# Editing an antibody Fv against the head-to-tail stopper

The target is the head-to-tail stopper: MVADYAGEPLYPGDLVNYPSRQGNGVRASDAIVRRTYFVRVEGRKFPMLKVQPTGTDSRSEKPRKTLRAEHVAATHVRLLRSNVTGEQDEGK

The starting Fv, with each chain numbered sequentially: VH: QVQLVQSGAEVKKPGASVKVSCKASGYTFTDYYINWVRQAPGQGLEWMGEIDLEYGDTYYDEKFQGRVTMTRDTSISTAYMELSRLRSDDTAVYYCARSGLIGYTSIDYWGQGTTVTVSS VL: DIQMTQSPSFLSASVGDRVTITCRASQSIASGLAWYQQKPEKAPKRLIYKASSLASGVPSRFSGSGSGTEFTLTISSLQPEDFATYYCQQYYIAPLTFGQGTKLEIK

In silico complex, binder last:
């Protein structure tokens, strides 16, 4: 099960908040889950996400310069809203 | 209008490598994954891995880790799959197939398939 | 990895029949399931995505249902062109695994 730190299941298309490093600081950043997966470390599975930042974060007055997708541990994020891309993925 | 056109059939000896190409048209190439899926004669579909065409990062099924390399050239809208150290049980039809980057990311279009035959 | 088990592996039916193919996941995949049809020597074609959404251009006699671990594909009235092999695939979590297939033949 890929879940956030509160145990909420996470799926591609969900909106999450994650800690992102920007310069010498950290922002609470909003992102869309692109992919859920596990990595194996010595036989243990660790839940991971590939996330796409939306550009909305805790420093809205100082926008991020880049919105490059990042890989983060699922247990470091919080679900904000389920499946924001919905039924719109076919043919887009 | 969406098309995925794959390179032609290959006959290889055990121990060799094969590189299959998949040229995309009719859509914005970097908005999608390319999945590689194979099918041995008389058998089912087997997912091999995916490449994010925007960033180039990959996820491989453990079964192929260390033998498969997926790449792309965005300037010609082409994805590649290379499988090394071939053995006879790698004989299969290899498909490329696209899926969306965000949301539920099912495969919506498939290439025509590339037959790879590995025999001594 | 999430294992996908289809049943039956083989089905013999007549034109006009209603048929149901079942797919079970080894753990919850929510609605991250697609159904594909494959005819001999052809690439697969998507029928259903998100467990129950009909893909563009697919006849309405095809339908999908389920969530979590149990899913069905139903063909309400078989046509001659529906004799093929059918696969489910989960796309919730990588690796994205296929069921073993269900071959549907003319009785």
């Amino acid at each position: 099960m890929v879940a956030d730190y509160a145990g909420e299941p996470l799926y591609p298309g969900d909106l999450v908040n994650y800690p992102s490093r920007q310069g010498n600081g950290v922002r609470a950043s909003d992102a869309i889950v692109r992919r859920t997966y596990f990595v194996r470390v010595e036989g243990r599975k660790f839940p991971m996400l590939k996330v796409q930042p939306t550009g909305t974060d805790s420093r809205s007055e100082k926008p991020r310069k880049t919105l490059r997708a990042e890989h983060v541990a699922a247990t470091h994020v919080r679900l904000l809203r389920s499946n924001v891309t919905g039924e719109q993925d076919e043919g887009k | 209008q969406v098309q995925l056109v794959q390179s032609g059939a290959e006959v290889k000896k055990p121990g060799a490598s094969v590189k299959v190409s998949c040229k995309a048209s009719g859509y914005t190439f970097t908005d999608y994954y390319i999945n590689w899926v194979r099918q041995a004669p008389g058998q089912g579909l087997e997912w091999m891995g995916e490449i994010d065409l925007e960033y180039g990062d990959t996820y491989y099924d453990e079964k192929f880790q260390g033998r498969v390399t997926m790449t792309r050239d965005t300037s010609i809208s082409t994805a590649y799959m290379e499988l090394s150290r071939l053995r006879s049980d790698d004989t299969a039809v290899y498909y490329c197939a696209r899926s969306g980057l965000i949301g539920y990311t099912s495969i919506d279009y498939w290439g025509q398939g590339t037959t790879v035959t590995v025999s001594s | 990895d999430i294992q996908m088990t289809q049943s039956p592996s083989f089905l013999s039916a007549s034109v006009g029949d209603r048929v149901t193919i079942t797919c079970r996941a080894s753990q919850s995949i929510a609605s991250g399931l697609a159904w594909y049809q494959q005819k001999p020597e052809k690439a697969p074609k998507r029928l259903i995505y998100k467990a129950s959404s009909l893909a563009s251009g697919v006849p309405s006699r095809f339908s999908g249902s389920g969530s979590g671990t149990e899913f069905t594909l139903t063909i309400s009235s078989l046509q001659p062109e529906d004799f093929a092999t059918y696969y489910c695939q989960q796309y919730y979590i990588a690796p994205l695994t296929f069921g073993q297939g269900t071959k549907l033949e003319i009785k």

All structures and changes in binding described here are computed rather than measured.

## Heavy Leu101→Lys and Gly103→Thr

Both edits fall in CDR-H3, where heavy Leu101 rests against target Arg34 and heavy Gly103 just grazes target Pro12 and Gly13. Against the starting design, the variant is predicted to bind more weakly, so neither edit is kept.

It has no reliable placement on the target, which leaves no new contacts to inspect. A lysine beside an arginine could be repelled, and threonine could crowd the loop or restrict its backbone, but this variant cannot separate the two effects.

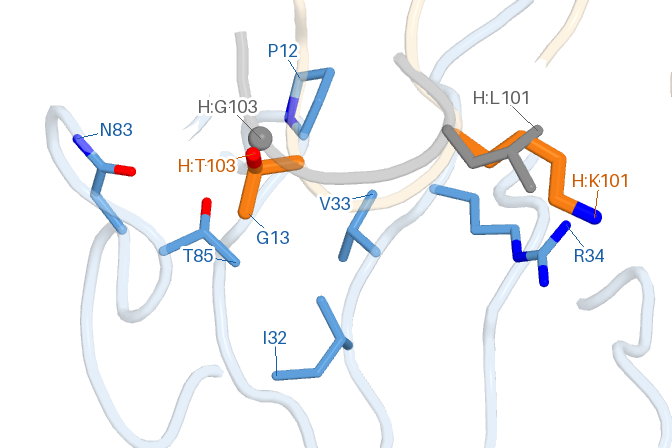
Heavy Leu101→Lys and Gly103→Thr laid onto the earlier design's pose, with old side chains in gray, new ones in orange and target residues, including Pro12, Gly13 and Arg34, in blue. In every panel, a dashed line is a polar contact in that particular model; the description keeps to bonds found in a majority of the models.

## Light Ser53→His

Light Ser53, in CDR-L2, makes no lasting contact with the target. In the model, histidine here seems binding-neutral, and the starting design remains the best design so far.

The histidine finds no steady partner either, which probably explains the indifference. Nearby light Tyr49 comes to lie against target Asp89, without evident benefit.

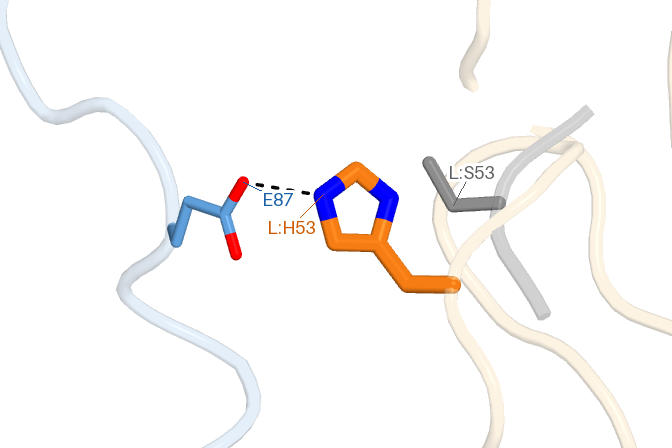
Light Ser53→His, shown with target Glu87.

## Light Ala30→Gly

Light Ala30 sits in CDR-L1 against target Tyr11, and the edit removes its methyl group. Predicted affinity goes up, and light Gly30 is carried forward.

The glycine only brushes Tyr11, so the contacts do not explain the gain. Possibly a smaller, more flexible residue lets the loop settle more comfortably beside the ring.

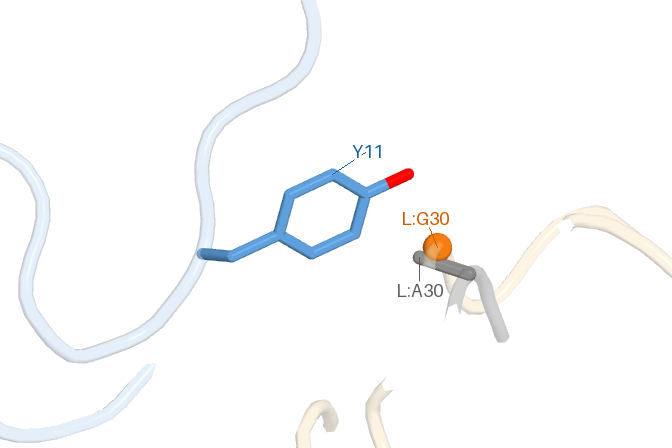
Light Ala30→Gly beside target Tyr11.

## Heavy Asp57→Ser

In CDR-H2, heavy Asp57 forms a salt bridge with target Lys50. Compared with the best design so far, the serine variant is predicted to be far weaker, and the aspartate stays.

The model cannot place this variant with confidence. Serine is polar but uncharged and cannot replace a carboxylate in an ion pair, so losing the bridge to Lys50 is the likely cause.

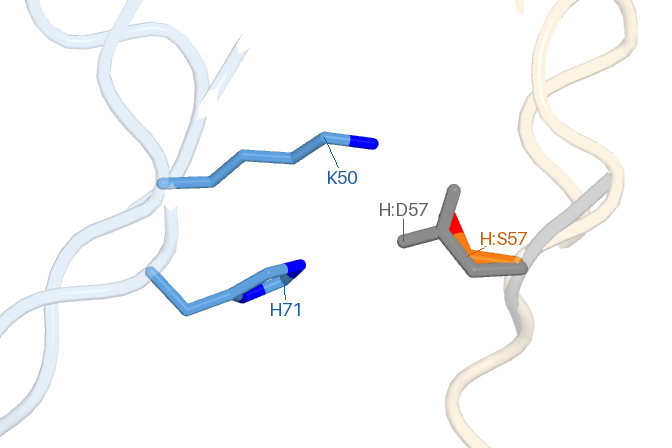
Heavy Asp57→Ser laid onto the earlier design's pose, with target Lys50 and His71.

## Light Tyr92→Met

Light Tyr92, in CDR-L3, lies against target Tyr11 and Pro12, while its backbone hydrogen-bonds to target Thr36. Methionine seems to hurt modelled binding and is not kept.

No dependable bound structure emerges. Methionine is hydrophobic, but its flexible chain is probably a poor substitute for a flat ring, a shape that fits well against both tyrosine and proline.

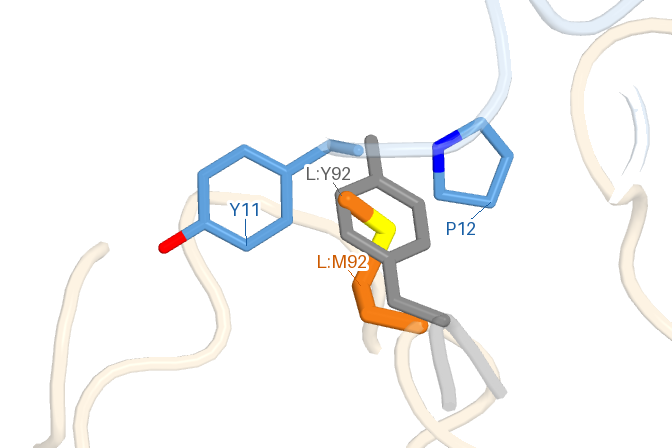
Light Tyr92→Met with target Tyr11 and Pro12.

## Light Ile29→Trp

Light Ile29, in CDR-L1, makes only glancing contact with target Tyr11. Predicted affinity for the tryptophan variant goes down, so isoleucine is retained.

The pose is too uncertain to read contacts from. This position commonly points inward and supports the loop, and a bulky indole might distort the surface that the light chain presents to Tyr11.

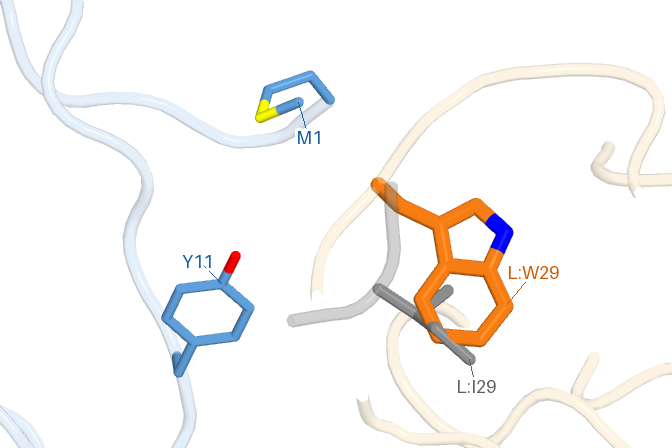
Light Ile29→Trp with target Met1 and Tyr11.

## Heavy Tyr55→Asp

Heavy Tyr55, in CDR-H2, leans on target Arg34, Arg68 and Ala69 and hydrogen-bonds to the Ala69 backbone. Set against the best design so far, the aspartate variant is predicted to be far stronger. Heavy Asp55 is carried forward alongside light Gly30.

The aspartate trades the ring's contacts for a salt bridge with target Lys50. Elsewhere, heavy Tyr33 gains a hydrogen bond to the backbone of target Arg34 and light Leu96 meets target Arg35, while heavy Ile102 comes away from target Arg34 and Gln52. This basic patch appears to prefer another compact acid to an aromatic ring, even though the loop is already rich in carboxylates.

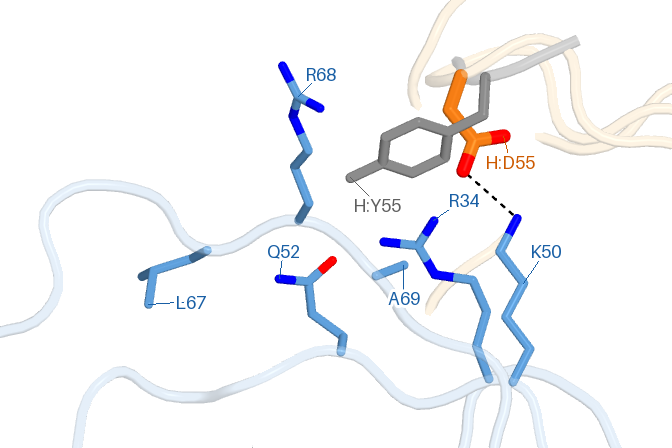
Heavy Tyr55→Asp among target Arg34, Lys50, Arg68 and Ala69.

## Heavy Tyr33→Trp and Thr105→Lys

Heavy Tyr33, in CDR-H1, hydrogen-bonds to the backbone of target Arg34 and rests against Arg35. Heavy Thr105, in CDR-H3, skims target Glu87 and Gln88. Together the edits seem to hurt predicted binding badly, and both are dropped.

Tryptophan still reaches Arg35 but lacks the hydrogen bond, and light Leu96 loses its contact with that arginine. The lysine only grazes Glu87 and forms no salt bridge. An oversized ring without a hydroxyl is a plausible cause, although the lysine may share the blame.

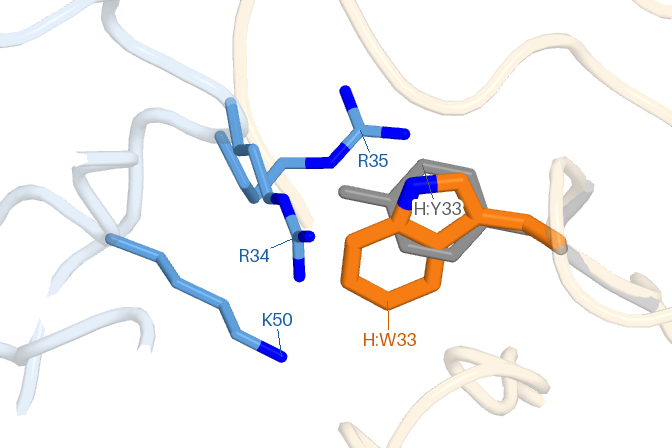
Heavy Tyr33→Trp with target Arg34, Arg35 and Lys50.

## Heavy Asp57→Glu and light Tyr92→Asp

Heavy Asp57 now pairs with target Lys50 and hydrogen-bonds to His71. Light Tyr92 nestles against target Tyr11, Pro12 and Thr36, hydrogen-bonds to the backbones of Val2 and Leu10, and holds Thr36 through its own backbone. Predicted affinity for this variant falls sharply, and the best design so far stands.

Heavy Glu57 keeps both of the aspartate's partners, whereas light Asp92 has no stable contact at all. The pose shifts, and heavy Tyr33 loses its hydrogen bond to target Arg34. The contacts point toward the missing tyrosine as the larger problem, but with both edits present the glutamate cannot be assumed harmless.

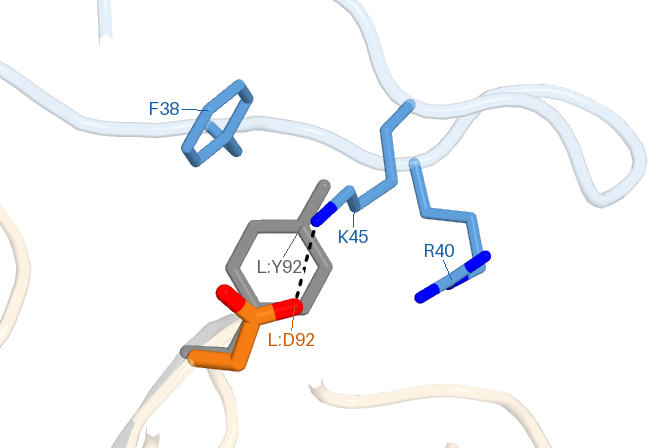
Light Tyr92→Asp, with the old binder laid onto the new pose and target Phe38, Arg40 and Lys45 drawn.

## Light Gly32→His

Light Gly32, in CDR-L1, has no persistent contact with the target. Relative to the best design so far, the histidine variant is computed to bind more weakly, so glycine stays.

The imidazole does reach target Tyr11 and Pro12, but heavy Tyr104 leaves Tyr11 and meets target Arg35. Light Leu96 loses Arg35 and the heavy Tyr33 hydrogen bond disappears, although heavy Ile102 regains target Arg34 and Gln52. The histidine seems to compete for a surface that CDR-H3 already uses, so its new contacts come at a neighbour's expense.

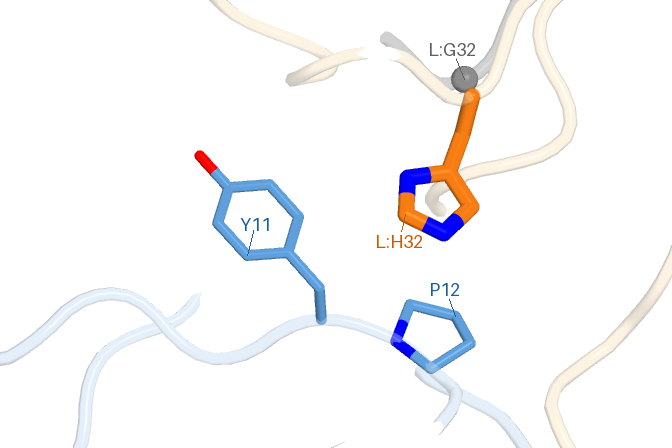
Light Gly32→His with target Tyr11 and Pro12.

## Heavy Asp55→Glu

Heavy Asp55 is salt-bridged to target Lys50, and glutamate carries the same charge one methylene farther out. The edit seems to hurt binding in the model and is not adopted.

Glutamate keeps the bridge and adds a hydrogen bond to the backbone of target Ala69, and other binder residues pick up contacts with target Val2, Arg34 and Glu87. However, the hydrogen bonds from heavy Tyr33 to target Arg34 and from heavy Asp57 to target His71 are lost, as is the contact of light Leu96 with target Arg35. Length apparently matters as well as charge, perhaps because the shorter acid reaches Lys50 while leaving its neighbours in register.

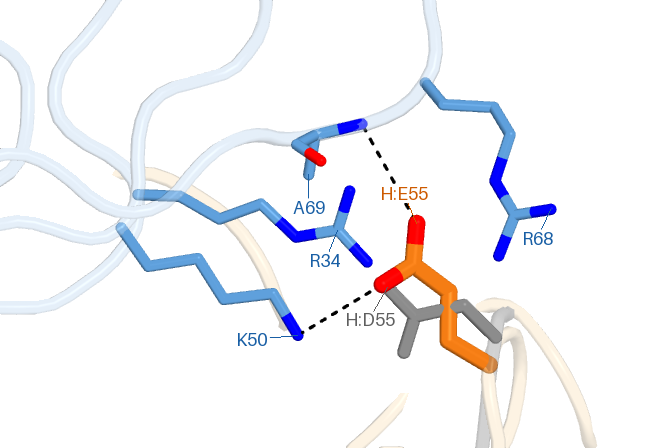
Heavy Asp55→Glu with target Arg34, Lys50, Arg68 and Ala69.

## Heavy Tyr104→Phe and light Ala94→Val

Heavy Tyr104, in CDR-H3, covers target Tyr11 and Pro12, and light Ala94, in CDR-L3, shares a main-chain hydrogen bond with target Thr36. Predicted affinity rises, and both edits join the best design so far.

Phenylalanine keeps the ring's contacts without the hydroxyl. Valine preserves the main-chain bond and also touches target Arg35, while light Leu96 loses Arg35 and light Ile93 loses target Tyr37. Either shedding a polar group or adding nonpolar bulk could help, and this variant alone does not tell which.

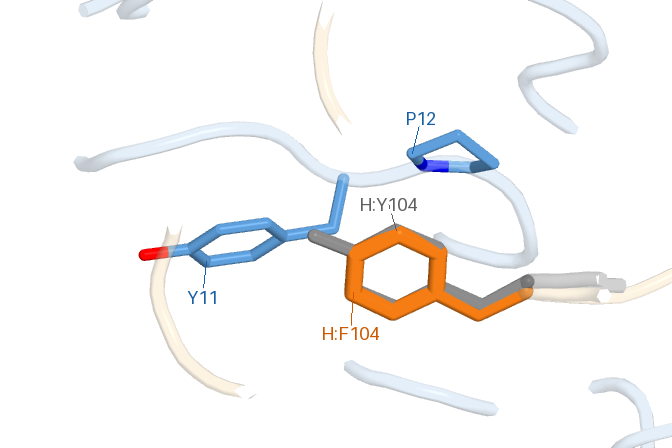
Heavy Tyr104→Phe with target Tyr11 and Pro12.

## Light Val94→Ala

Light Val94 touches target Arg35 and bonds to the Thr36 backbone. This edit restores alanine while leaving heavy Phe104 in place. Against the best design so far, predicted binding is about equivalent, and valine remains.

Alanine keeps the backbone bond, light Leu96 returns to target Arg35, and light Ile93 returns to target Tyr37. Since either small residue serves here, the preceding gain probably comes mostly from heavy Phe104, which may be easier to bury than a tyrosine.

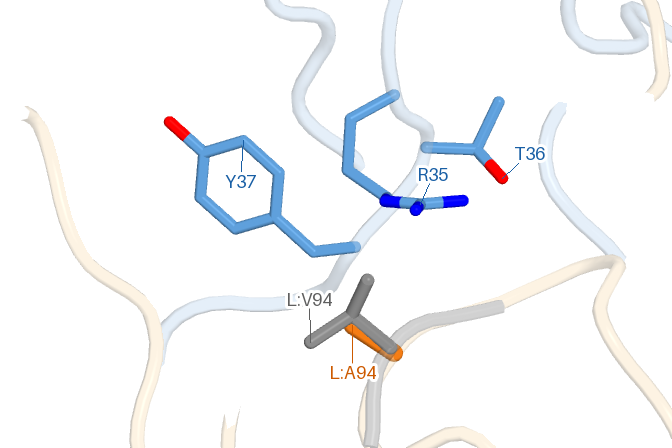
Light Val94→Ala with target Arg35, Thr36 and Tyr37.

## Heavy Phe104→Asn

The ring of heavy Phe104 sits on target Tyr11 and Pro12, and the edit replaces it with a small amide. This seems to hurt computed binding, so phenylalanine is kept.

Asparagine leaves that patch and only brushes target Glu87. Heavy Tyr33 loses its hydrogen bond and light Ile93 parts from target Val2, though heavy Ile102 gains target Gln52. Tyrosine and phenylalanine both cover the patch and asparagine does not, which suggests that the position needs a broad nonpolar face.

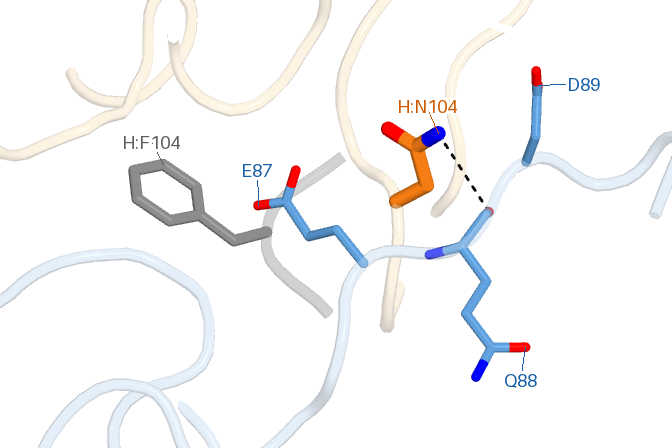
Heavy Phe104→Asn, with the old binder laid onto the new pose and target Glu87, Gln88 and Asp89 drawn.

## Light Ser56→Lys

Light Ser56, in CDR-L2, has no steady partner in the best design so far. Predicted affinity for the lysine variant stays about the same, and the edit is not carried forward.

The lysine scarcely reaches target Glu90. Heavy Ser106 and light Arg46 engage target Asp89, by a hydrogen bond and a salt bridge respectively, and light Tyr49 hydrogen-bonds to Glu90. These contacts may count for little because the acidic tail is probably mobile and well solvated.

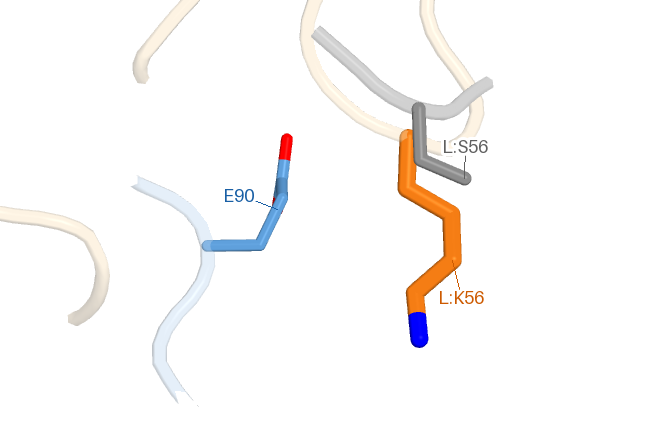
Light Ser56→Lys with target Glu90.

## Heavy Leu101→Lys

Heavy Leu101 now makes only slight contact with target Arg34, and here lysine is introduced without an accompanying edit at heavy Gly103. Next to the best design so far, the variant is predicted to be weaker, and leucine stays.

The lysine lies against Arg34, bringing like charges together. Heavy Gly100 gains a backbone hydrogen bond to target Arg35 and heavy Ile102 meets target Ile32, but heavy Tyr33 loses its bond to Arg34. Repulsion is the likely reason, and it may also have contributed when this edit was paired with heavy Gly103→Thr.

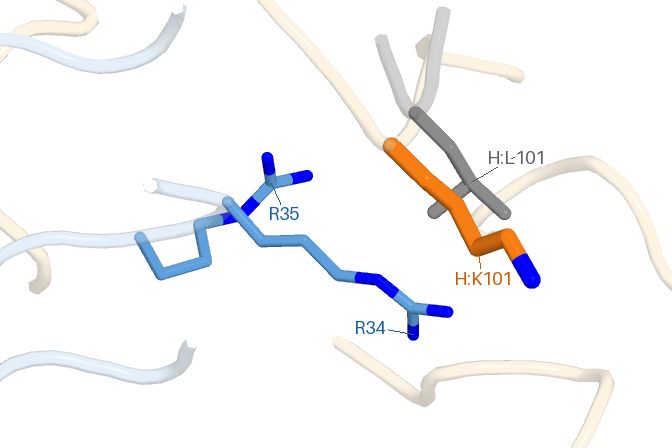
Heavy Leu101→Lys with target Arg34 and Arg35.

## Heavy Ile102→Val and light Ala55→Val

Heavy Ile102, in CDR-H3, just grazes target Gln88, while light Ala55, in CDR-L2, has no consistent target contact. The pair seems binding-neutral in the prediction, and neither edit is kept.

Heavy Val102 settles against target Thr85, and light Val55 still finds no partner. Both are conservative edits at the periphery and are probably just tolerated, though opposing effects cannot be excluded.

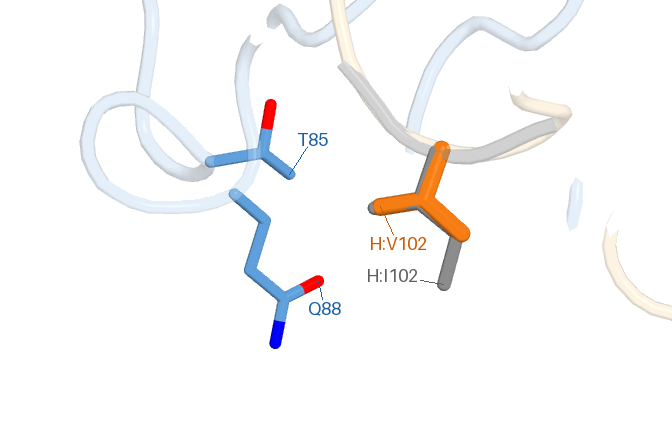
Heavy Ile102→Val with target Thr85 and Gln88.

## The resulting design and what the target wants

The best design overall carries heavy Tyr55→Asp and Tyr104→Phe with light Ala30→Gly and Ala94→Val. It is predicted to bind far more strongly than the start, and its interface is modelled with confidence.

Its sequence is: VH: QVQLVQSGAEVKKPGASVKVSCKASGYTFTDYYINWVRQAPGQGLEWMGEIDLEDGDTYYDEKFQGRVTMTRDTSISTAYMELSRLRSDDTAVYYCARSGLIGFTSIDYWGQGTTVTVSS VL: DIQMTQSPSFLSASVGDRVTITCRASQSIGSGLAWYQQKPEKAPKRLIYKASSLASGVPSRFSGSGSGTEFTLTISSLQPEDFATYYCQQYYIVPLTFGQGTKLEIK

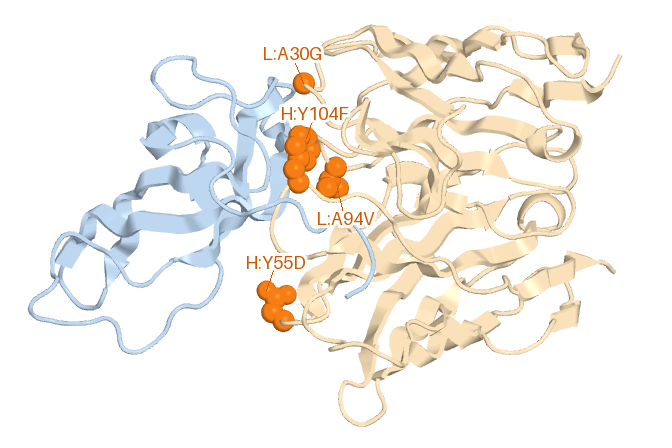
The whole final complex, with the target in pale blue, the binder in pale orange and the side chains that differ from the start as orange spheres.

The predictions favor an acidic CDR-H2 facing target Arg34, Arg35 and Lys50. Heavy Glu50, Asp52, Glu54, Asp55 and Asp57 all form salt bridges there, although only the last two are tested by edits. At heavy 55, aspartate does better than glutamate and far better than tyrosine, and at heavy 57 it does far better than serine. Heavy Tyr33 adds a hydrogen bond to the target backbone that is missing from several variants with weaker predicted binding.

At target Tyr11 and Pro12, the predictions favor aromatic rings, with tyrosine at light 92 and phenylalanine at heavy 104, and glycines nearby at light 30 and 32. Light Ile93 supplies nonpolar contact with target Val2 and Phe38, and light 94 holds target Thr36 through its backbone, as either alanine or valine.

The things to avoid, on these predictions, are a positive charge at heavy 101, loss of the acid at heavy 57, loss of the ring at light 92 or heavy 104, and extra bulk at light 29 or 32. Edits near the target's acidic tail change little, so the modelled gains lie in matching charge at the basic patch and fitting rings, without crowding, over Tyr11 and Pro12.